# Designing a minibinder against the flagellar secretion chaperone FliS

The target is the flagellar secretion chaperone FliS from Paenibacillaceae.

Target sequence: MIQSQPNKYLENSIQTASPAQLLVMLCDGGIRFCKLAIDDIRKNDLGAAHEHIFKAQDIVSEFVITLDQTAPIANDLLRIYDYMIYRLIHANTKKDIEALEEVMGFLKELKETWVQAAKLISAQRSGVPNG

Starting binder sequence: SEEARRRALEVARYFVKMSFRLLGDPGITEEERELVEEMARLGVLILLILIEYPFDEEAEEFIEEVIERLDELLEEFKEAVRRR

Co-folded model of the target and the binder:
């Protein structure tokens, strides 16, 4: 069976995703758009670079918008997200590949953090976990 | 349409934010957690479609179906809470 429709393919991928896996999927999207933008810049396709950097910005912005600000680590996350948005805007203005690689690094670290937090929460159900 | 896309985005943001807040609440029951997890999955699905794909007629129709499921899940969640 061949699934060629993007919406249906995404639905299958999400179907049993844990909360941590959902956050990882968003991070992977951001990483993918940063990689595409780097390739675009290297090919001097600045229009495509602009579009892909903007999509990476969209994903980081959704992290900010959907963040539960009552969570204990919310302030630290907001600082990281704000910095990533600042670097993505800089990358788009200056076509700065290093800024994109830095944002990718943060997204990879966030992925690892969410995976580790999910493992700790599953193993330990009592009280507030300290990461 | 632009209005339909904006509404879908607002709905998805609401469900994603609410769902993750509730998943952090140690007081929800297992039944409630399963409903909230499904709401989170569908909310993130809408966000990914809106960010990664063009908002064409097929996407709009699919998202409207997902929103209907989200509304049903929210009502089920409210009923589960009332039964406590």
């Amino acid at each position: 069976m061949i699934q060629s429709q993007p919406n249906k393919y995404l639905e299958n991928s999400i179907q049993t995703a844990s909360p941590a896996q959902l956050l990882v999927m968003l991070c992977d999207g951001g990483i993918r758009f940063c990689k595409l933008a780097i390739d675009d810049i290297r090919k001097n396709d600045l229009g495509a670079a602009h579009e892909h950097i903007f999509k990476a910005q969209d994903i980081v912005s959704e992290f900010v918008i959907t963040l539960d600000q009552t969570a204990p680590i919310a302030n630290d996350l907001l600082r990281i997200y704000d910095y990533m948005i600042y670097r993505l805007i800089h990358a788009n203005t200056k076509k700065d590949i290093e800024a994109l690689e830095e944002v990718m690094g943060f997204l990879k670290e966030l992925k690892e953090t969410w995976v580790q937090a999910a493992k700790l929460i599953s193993a330990q159900r009592s009280g507030v976990p300290n990461g | 349409s632009e209005e339909a896309r904006r509404r879908a985005l607002e709905v998805a943001r609401y469900f994603v934010k609410m769902s993750f807040r509730l998943l952090g609440d140690p007081g929800i029951t297992e039944e409630e957690r399963e409903l909230v997890e499904e709401m989170a999955r569908l909310g993130v699905l809408i966000l990914l479609i809106l960010i990664e794909y063009p908002f064409d007629e097929e996407a709009e129709e699919f998202i409207e179906e997902v929103i209907e499921r989200l509304d049903e899940l929210l009502e089920e969640f409210k009923e589960a809470v009332r039964r406590r």

All structures and binding outcomes here are computed predictions, not laboratory measurements.

1. Applied to the starting design, F62→Y is predicted to favor binding. On the binder's third helix, F62 packs against target N7 and E11. Tyrosine keeps the aromatic ring and adds a hydroxyl, which hydrogen-bonds to E11. A polar partner for that carboxylate probably explains the gain, and this variant becomes the current lead.

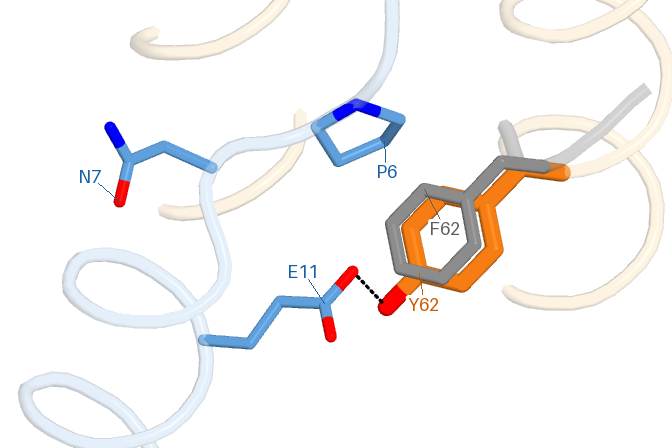
F62→Y near target P6, N7 and E11, with the old side chain in gray, the new one in orange and target residues in blue. In every panel, a dashed line is a polar contact in that particular model; the text goes by what most predictions agree on, which may be fewer bonds.

2. The F20→Y, P54→E variant shows better predicted binding. In the binder's first helix, F20 rests on target P19, L22 and L23. Tyrosine keeps P19 and L23 and adds a hydrogen bond to the P19 backbone. The binder's loop residue 54 goes from no stable contact to grazing target I2 and Q3, while binder I51 gains a backbone hydrogen bond to target K55. Either substitution could be responsible, and both carry forward.

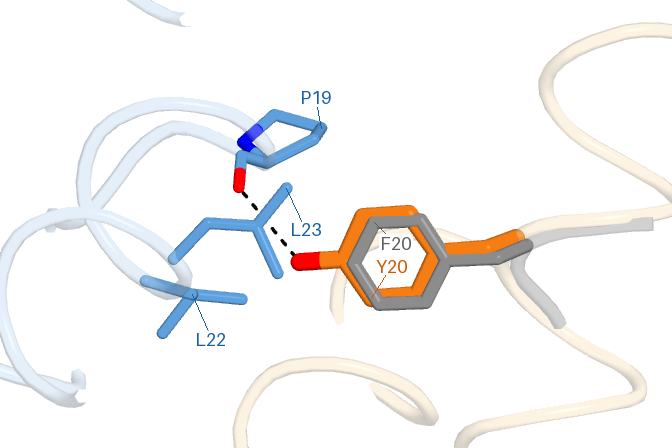
F20→Y with target P19, L22 and L23.

3. For L45→Y, I51→A and E52→W, the predicted change in binding is a large decrease. In the current lead, these second-helix residues lie along the target: L45 on its L10 and I14, I51 on its D58 and I59, and E52 on its F33, with a salt bridge to its R32. The variant cannot be placed reliably. Added bulk, lost packing or the missing charge could each contribute, and the lead stands.

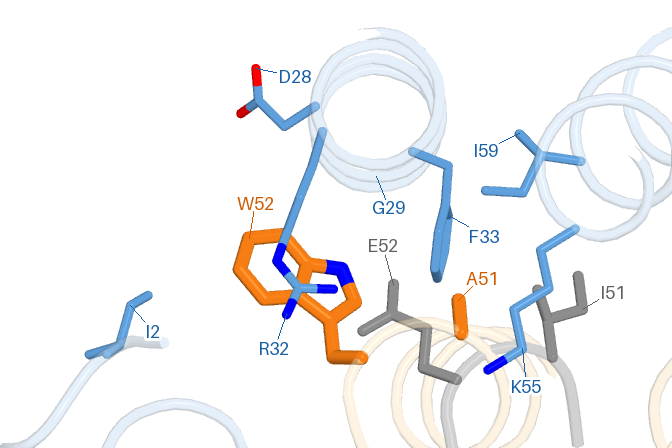
E52→W and I51→A with target R32, F33, K55 and I59.

4. Against the target, the V44→S variant is predicted to perform far worse than the current lead. Binder V44, in the second helix, packs on target L22 and L26, and with serine no dependable binding arrangement emerges. This lone substitution suggests that the leucines need a nonpolar partner, since a small hydroxyl side chain covers them poorly and is costly to bury. Valine stays.

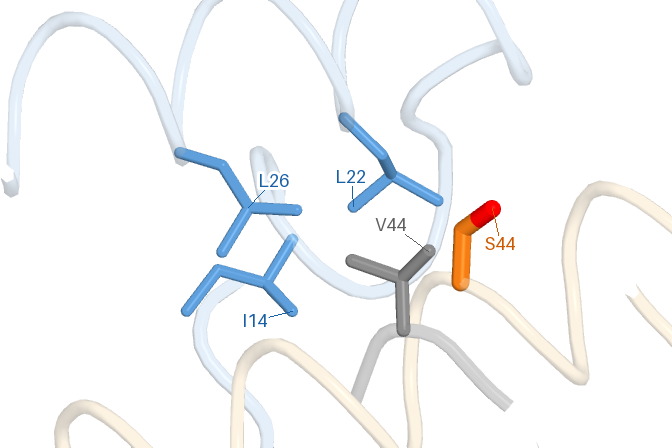
V44→S with target I14, L22 and L26.

5. Applied to the current lead, R13→Q, E37→I, R41→Q and E52→A are predicted to strongly disfavor binding. Binder R13 and E52 form salt bridges with target E62 and R32, respectively. Binder E37 touches target P19, and binder R41 hydrogen-bonds to the target's A17 backbone. The variant neutralizes all these charges and has no trustworthy pose, so their separate roles are unresolved. It is dropped.

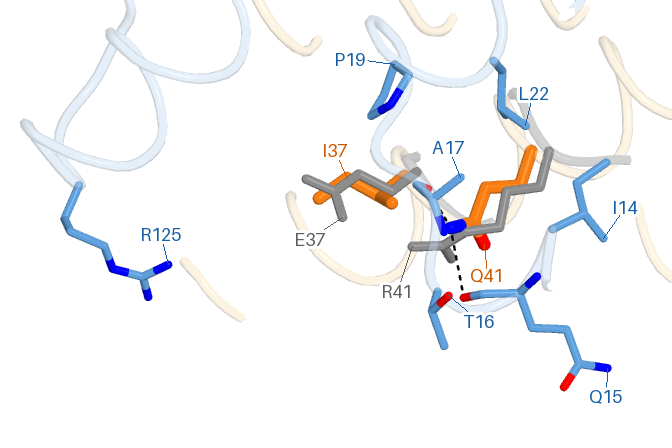
R41→Q and E37→I with target Q15, A17, P19 and L22.

6. The A40→L, V44→W, L45→I variant shows better predicted binding. Where binder V44 reaches target L22 and L26, tryptophan also covers L23, F63 and T66. Binder position 40 goes from brushing target L22 to packing on P19, and position 45 moves from target L10 and I14 to L22.

The binder shifts, so that its R41 lies along target A17, S18 and P19 and its Y20 loses P19, hydrogen bond included. Fuller coverage of this hydrophobic surface plausibly drives the gain, though no substitution is isolated. This is the new lead.

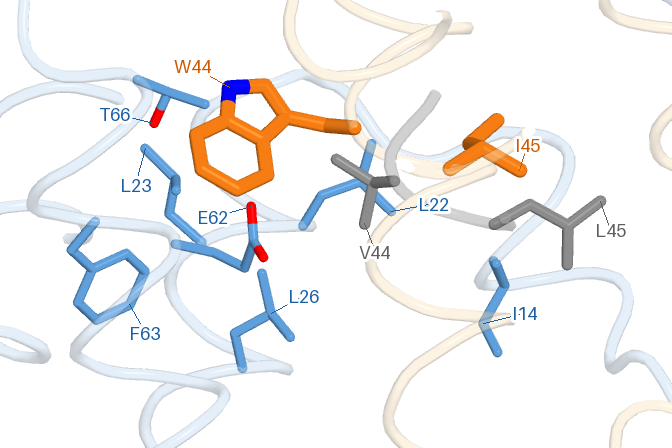
V44→W and L45→I with target L22, L23, L26, F63 and T66.

7. For L9→H, W44→V, E58→Q and E65→N, the computed effect on binding is a steep drop. The binder gives up W44's broad packing and the salt bridge from its E58 to target K8, whereas its L9 and E65 only skim the target. No reliable complex results. Valine served at 44 in earlier leads, so any harm from it probably depends on the changed neighbors. The lead is kept.

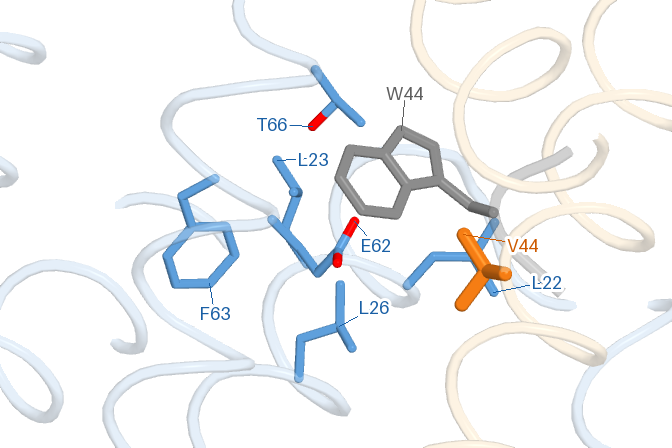
W44→V with target L22, L23, L26, F63 and T66.

8. Against the target, the V16→R, K17→E, E37→D, R69→M variant is predicted to fare far worse than the current lead. Binder V16 and K17 both pack on target T66. Their replacements leave it, R16 forming a salt bridge with target E62 and E17 touching I65. The shorter D37 loses the salt bridge from binder E37 to target R125, and M69 loses target I2. Binder L40 and R41 also shed packing around target A17 to P19. The new contacts apparently cannot offset these losses, and nothing is retained.

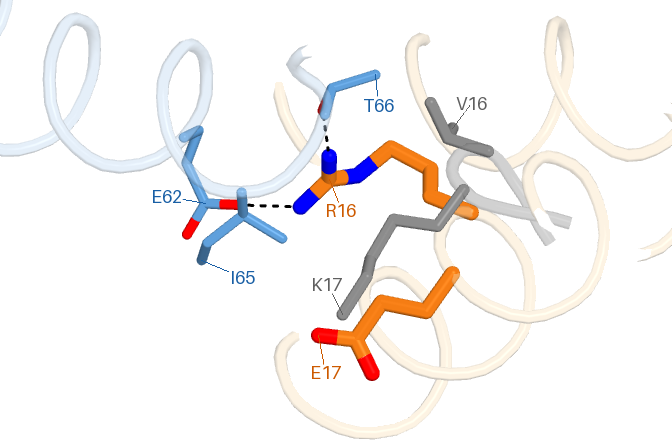
V16→R and K17→E with target E62, I65 and T66.

9. Applied to the current lead, E37→K, L42→Y, E58→P and Y62→R are expected to weaken binding sharply. The original binder residues contact target R125, I2, K8 and L10, respectively, and the variant finds no convincing pose. Lysine could repel target R125, and proline both removes a salt bridge and could disturb the binder's third helix. These causes cannot be separated, and the lead is unchanged.

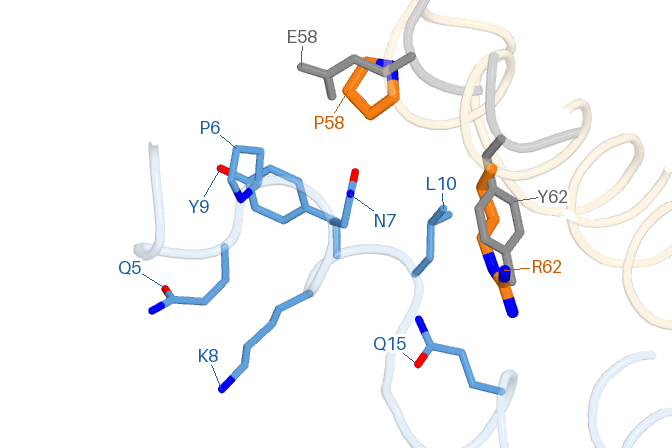
Y62→R and E58→P with target N7, K8 and L10.

10. The E37→V, L48→R, D56→A variant shows much poorer predicted binding. Binder position 37 trades its salt bridge with target R125 for packing on P19. Binder R48 touches target M25 and L26 as leucine does, but brings a charge to a nonpolar patch. Binder loop position 56 has no lasting contact either way. The lost ion pair and the misplaced charge are both plausible causes, and the variant is set aside.

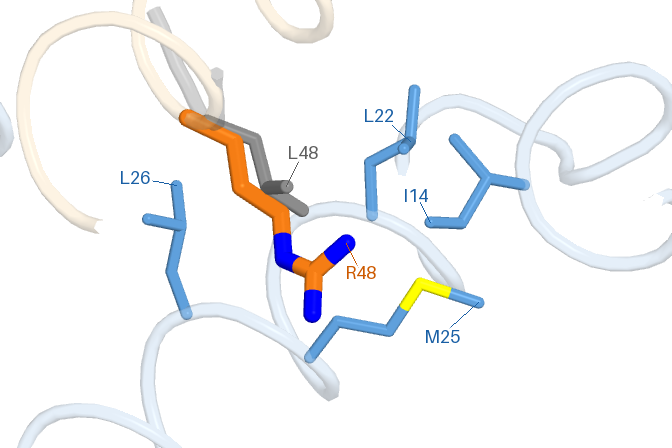
L48→R with target L22, M25 and L26.

11. For L9→K, L22→A, A59→T and E61→R, the predicted change in binding is an increase. Binder position 9 still grazes target E62, position 59 loses a faint touch on target N7, and binder positions 22 and 61 stay clear of the target. Elsewhere, binder I45 and E58 gain packing on target I14 and N7, while binder L42 loses I2. The contacts offer no clear explanation for the gain. All four substitutions enter the current lead.

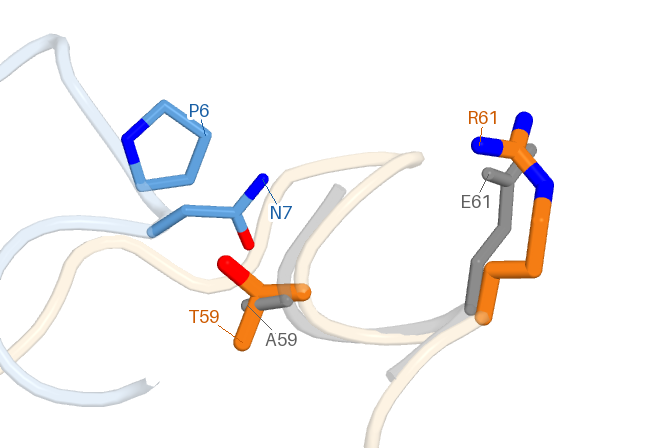
A59→T and E61→R with target P6 and N7.

12. Against the target, the V16→F, E37→R, L40→I, R41→Q variant is predicted to do far worse than the current lead. In the lead, binder V16 sits on target T66, E37 pairs with target R125, and L40 and R41 cover the target's A17 to P19 stretch. No credible pose remains. As in variant 5, glutamine may be too short to replace R41, but both variants also remove E37, among other changes. The lead holds.

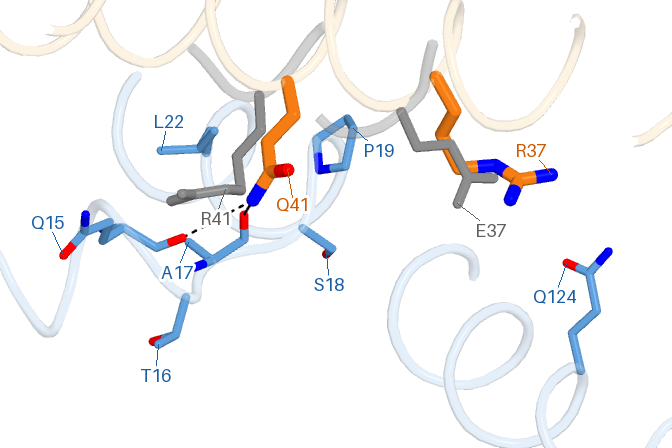
R41→Q and E37→R with target A17, S18 and P19.

13. Applied to the current lead, L40→A and E52→T are predicted to strongly disfavor binding. Binder A40 no longer reaches target P19, and binder T52 loses the salt bridge to target R32 and only brushes F33. Both side chains seem too short for the contacts they inherit, and a new salt bridge from binder K9 to target D58 does not rescue the variant. Neither substitution is kept.

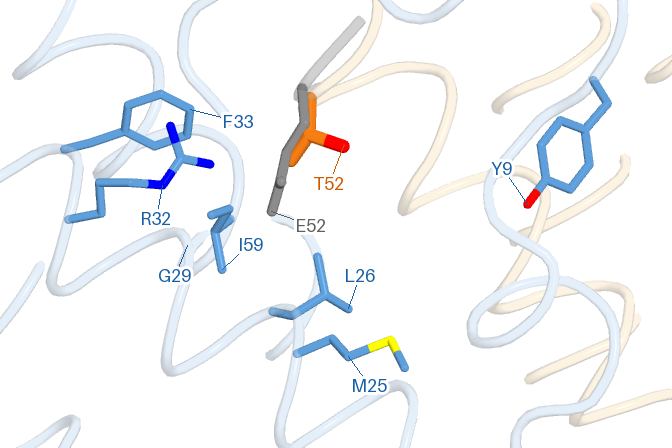
E52→T with target R32 and F33.

14. The K9→N, L48→R variant shows much weaker predicted binding. Binder K9 has only a glancing contact with target E62, whereas binder L48 packs on target M25 and L26. The variant cannot be positioned with confidence. Together with variant 10, this suggests that arginine suits that nonpolar patch poorly, although it is never tested alone. The lead remains.

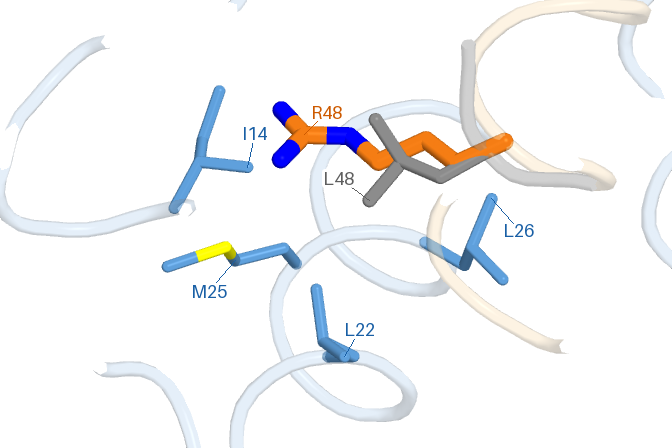
L48→R with target L22, M25 and L26.

15. For Y20→W and Y62→R, the computed change in binding is a large decrease. Binder Y20 now packs on target D68, but tryptophan only skims D68 and T66. Binder R62 gains a salt bridge to target E11 while giving up tyrosine's packing on L10. Binder I49 also loses target L10, and binder Y53 loses target Y9. The lost packing may outweigh the ion pair, and both tyrosines stay.

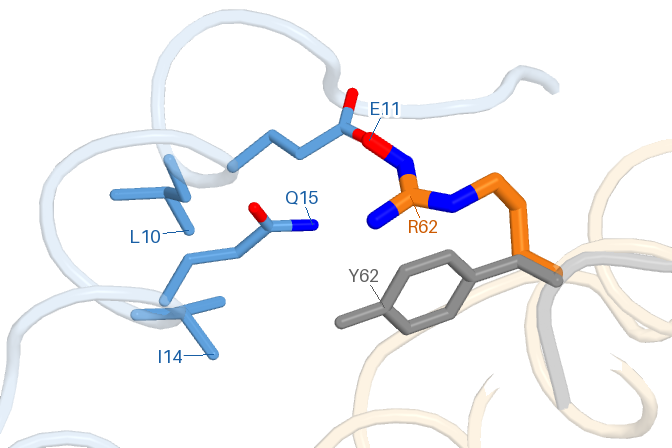
Y62→R with target L10 and E11.

16. Against the target, the W44→V, Y53→S variant is predicted to perform far below the current lead. Binder W44 spans target L22, L23, L26, E62, F63 and T66, while Y53, in the binder's loop, packs on target Y9 and hydrogen-bonds to its backbone. With both rings gone, no reliable pose is found. The result echoes variant 7, though losing Y53 may matter too. The variant is discarded.

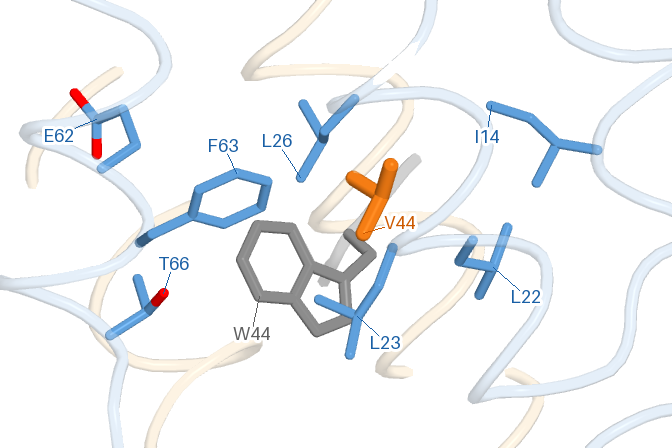
W44→V with target L22, L23, L26, F63 and T66.

17. Applied to the current lead, E30→A and L40→F are expected to reduce binding greatly. Binder position 30 has no stable target contact before or after. Binder F40 adds target L22 to leucine's contact with P19, but the binder shifts and its R41 loses packing on target A17, S18 and P19. The larger ring may displace its neighbor, although an indirect effect of E30→A is possible. The lead stands.

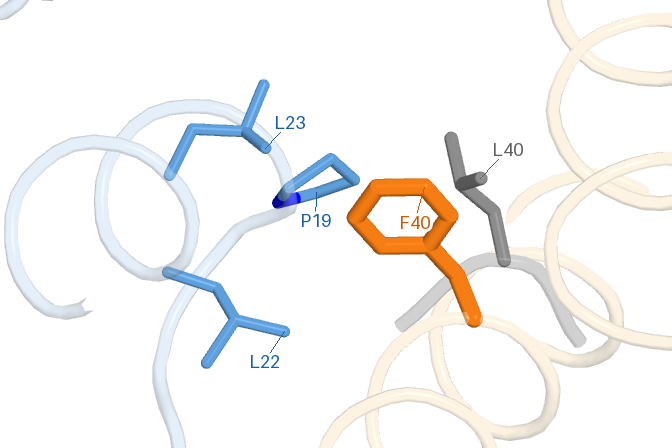
L40→F with target P19, L22 and L23.

18. The R13→L, Y20→F, I49→F, Y53→H variant shows far poorer predicted binding. In the current lead, binder R13 forms a salt bridge with target E62 and packs on I65, while binder Y20, I49 and Y53 contact target D68, L10 and Y9, respectively. The variant has no dependable pose. Leucine cannot make the salt bridge, but the other changes may share responsibility, and none is kept.

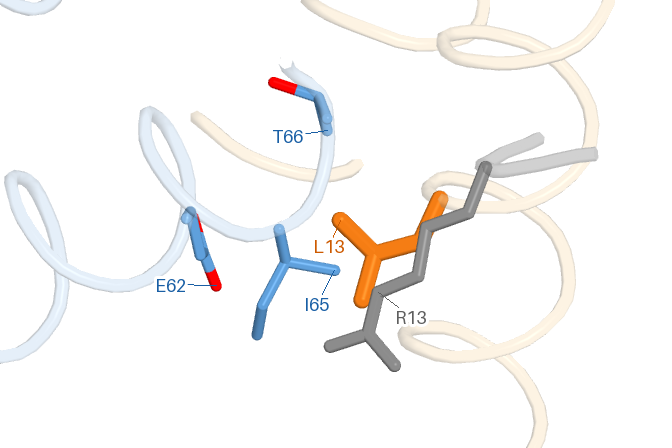
R13→L with target E62, I65 and T66.

The best design overall is variant 11, which also carries the substitutions from variants 1, 2 and 6. It is predicted to bind far better than the starting design, with a confidently modelled interface.

Final binder sequence: SEEARRRAKEVARYFVKMSYRALGDPGITEEERELVEEMLRLGWIILLILIEYEFDEETERYIEEVIERLDELLEEFKEAVRRR

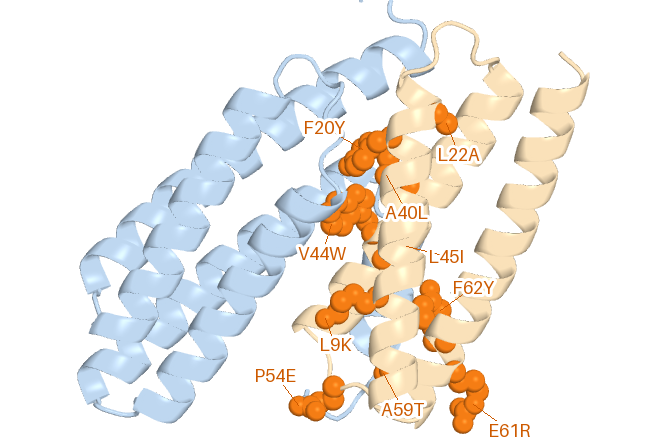
The final complex, with the target in pale blue, the binder in pale orange and side chains that differ from the start as orange spheres.

Against FliS, the predictions favor a hydrophobic center on the binder's second helix. Position 44 has the most direct evidence for needing a nonpolar side chain, and in the best design tryptophan there covers target L22, L23, L26 and F63. Around it, medium-sized aliphatic binder residues fit: L40 on target P19, I45 on target I14 and L22, and L48 on target M25 and L26.

At the edges, the predictions favor long charged side chains, with binder R13, E37 and E52 pairing with target E62, R125 and R32, and binder R41 reaching the target's A17 backbone. They also favor keeping binder V16 and K17 against target T66, and tyrosines at binder positions 20, 53 and 62 against target D68, Y9 and L10.

The changes to avoid are serine at binder position 44, arginine at 48 or 62, shrinking or enlarging L40, removing the edge charges, and giving up packing for a new salt bridge. Apart from V44→S, these warnings come from combined substitutions and remain inferences.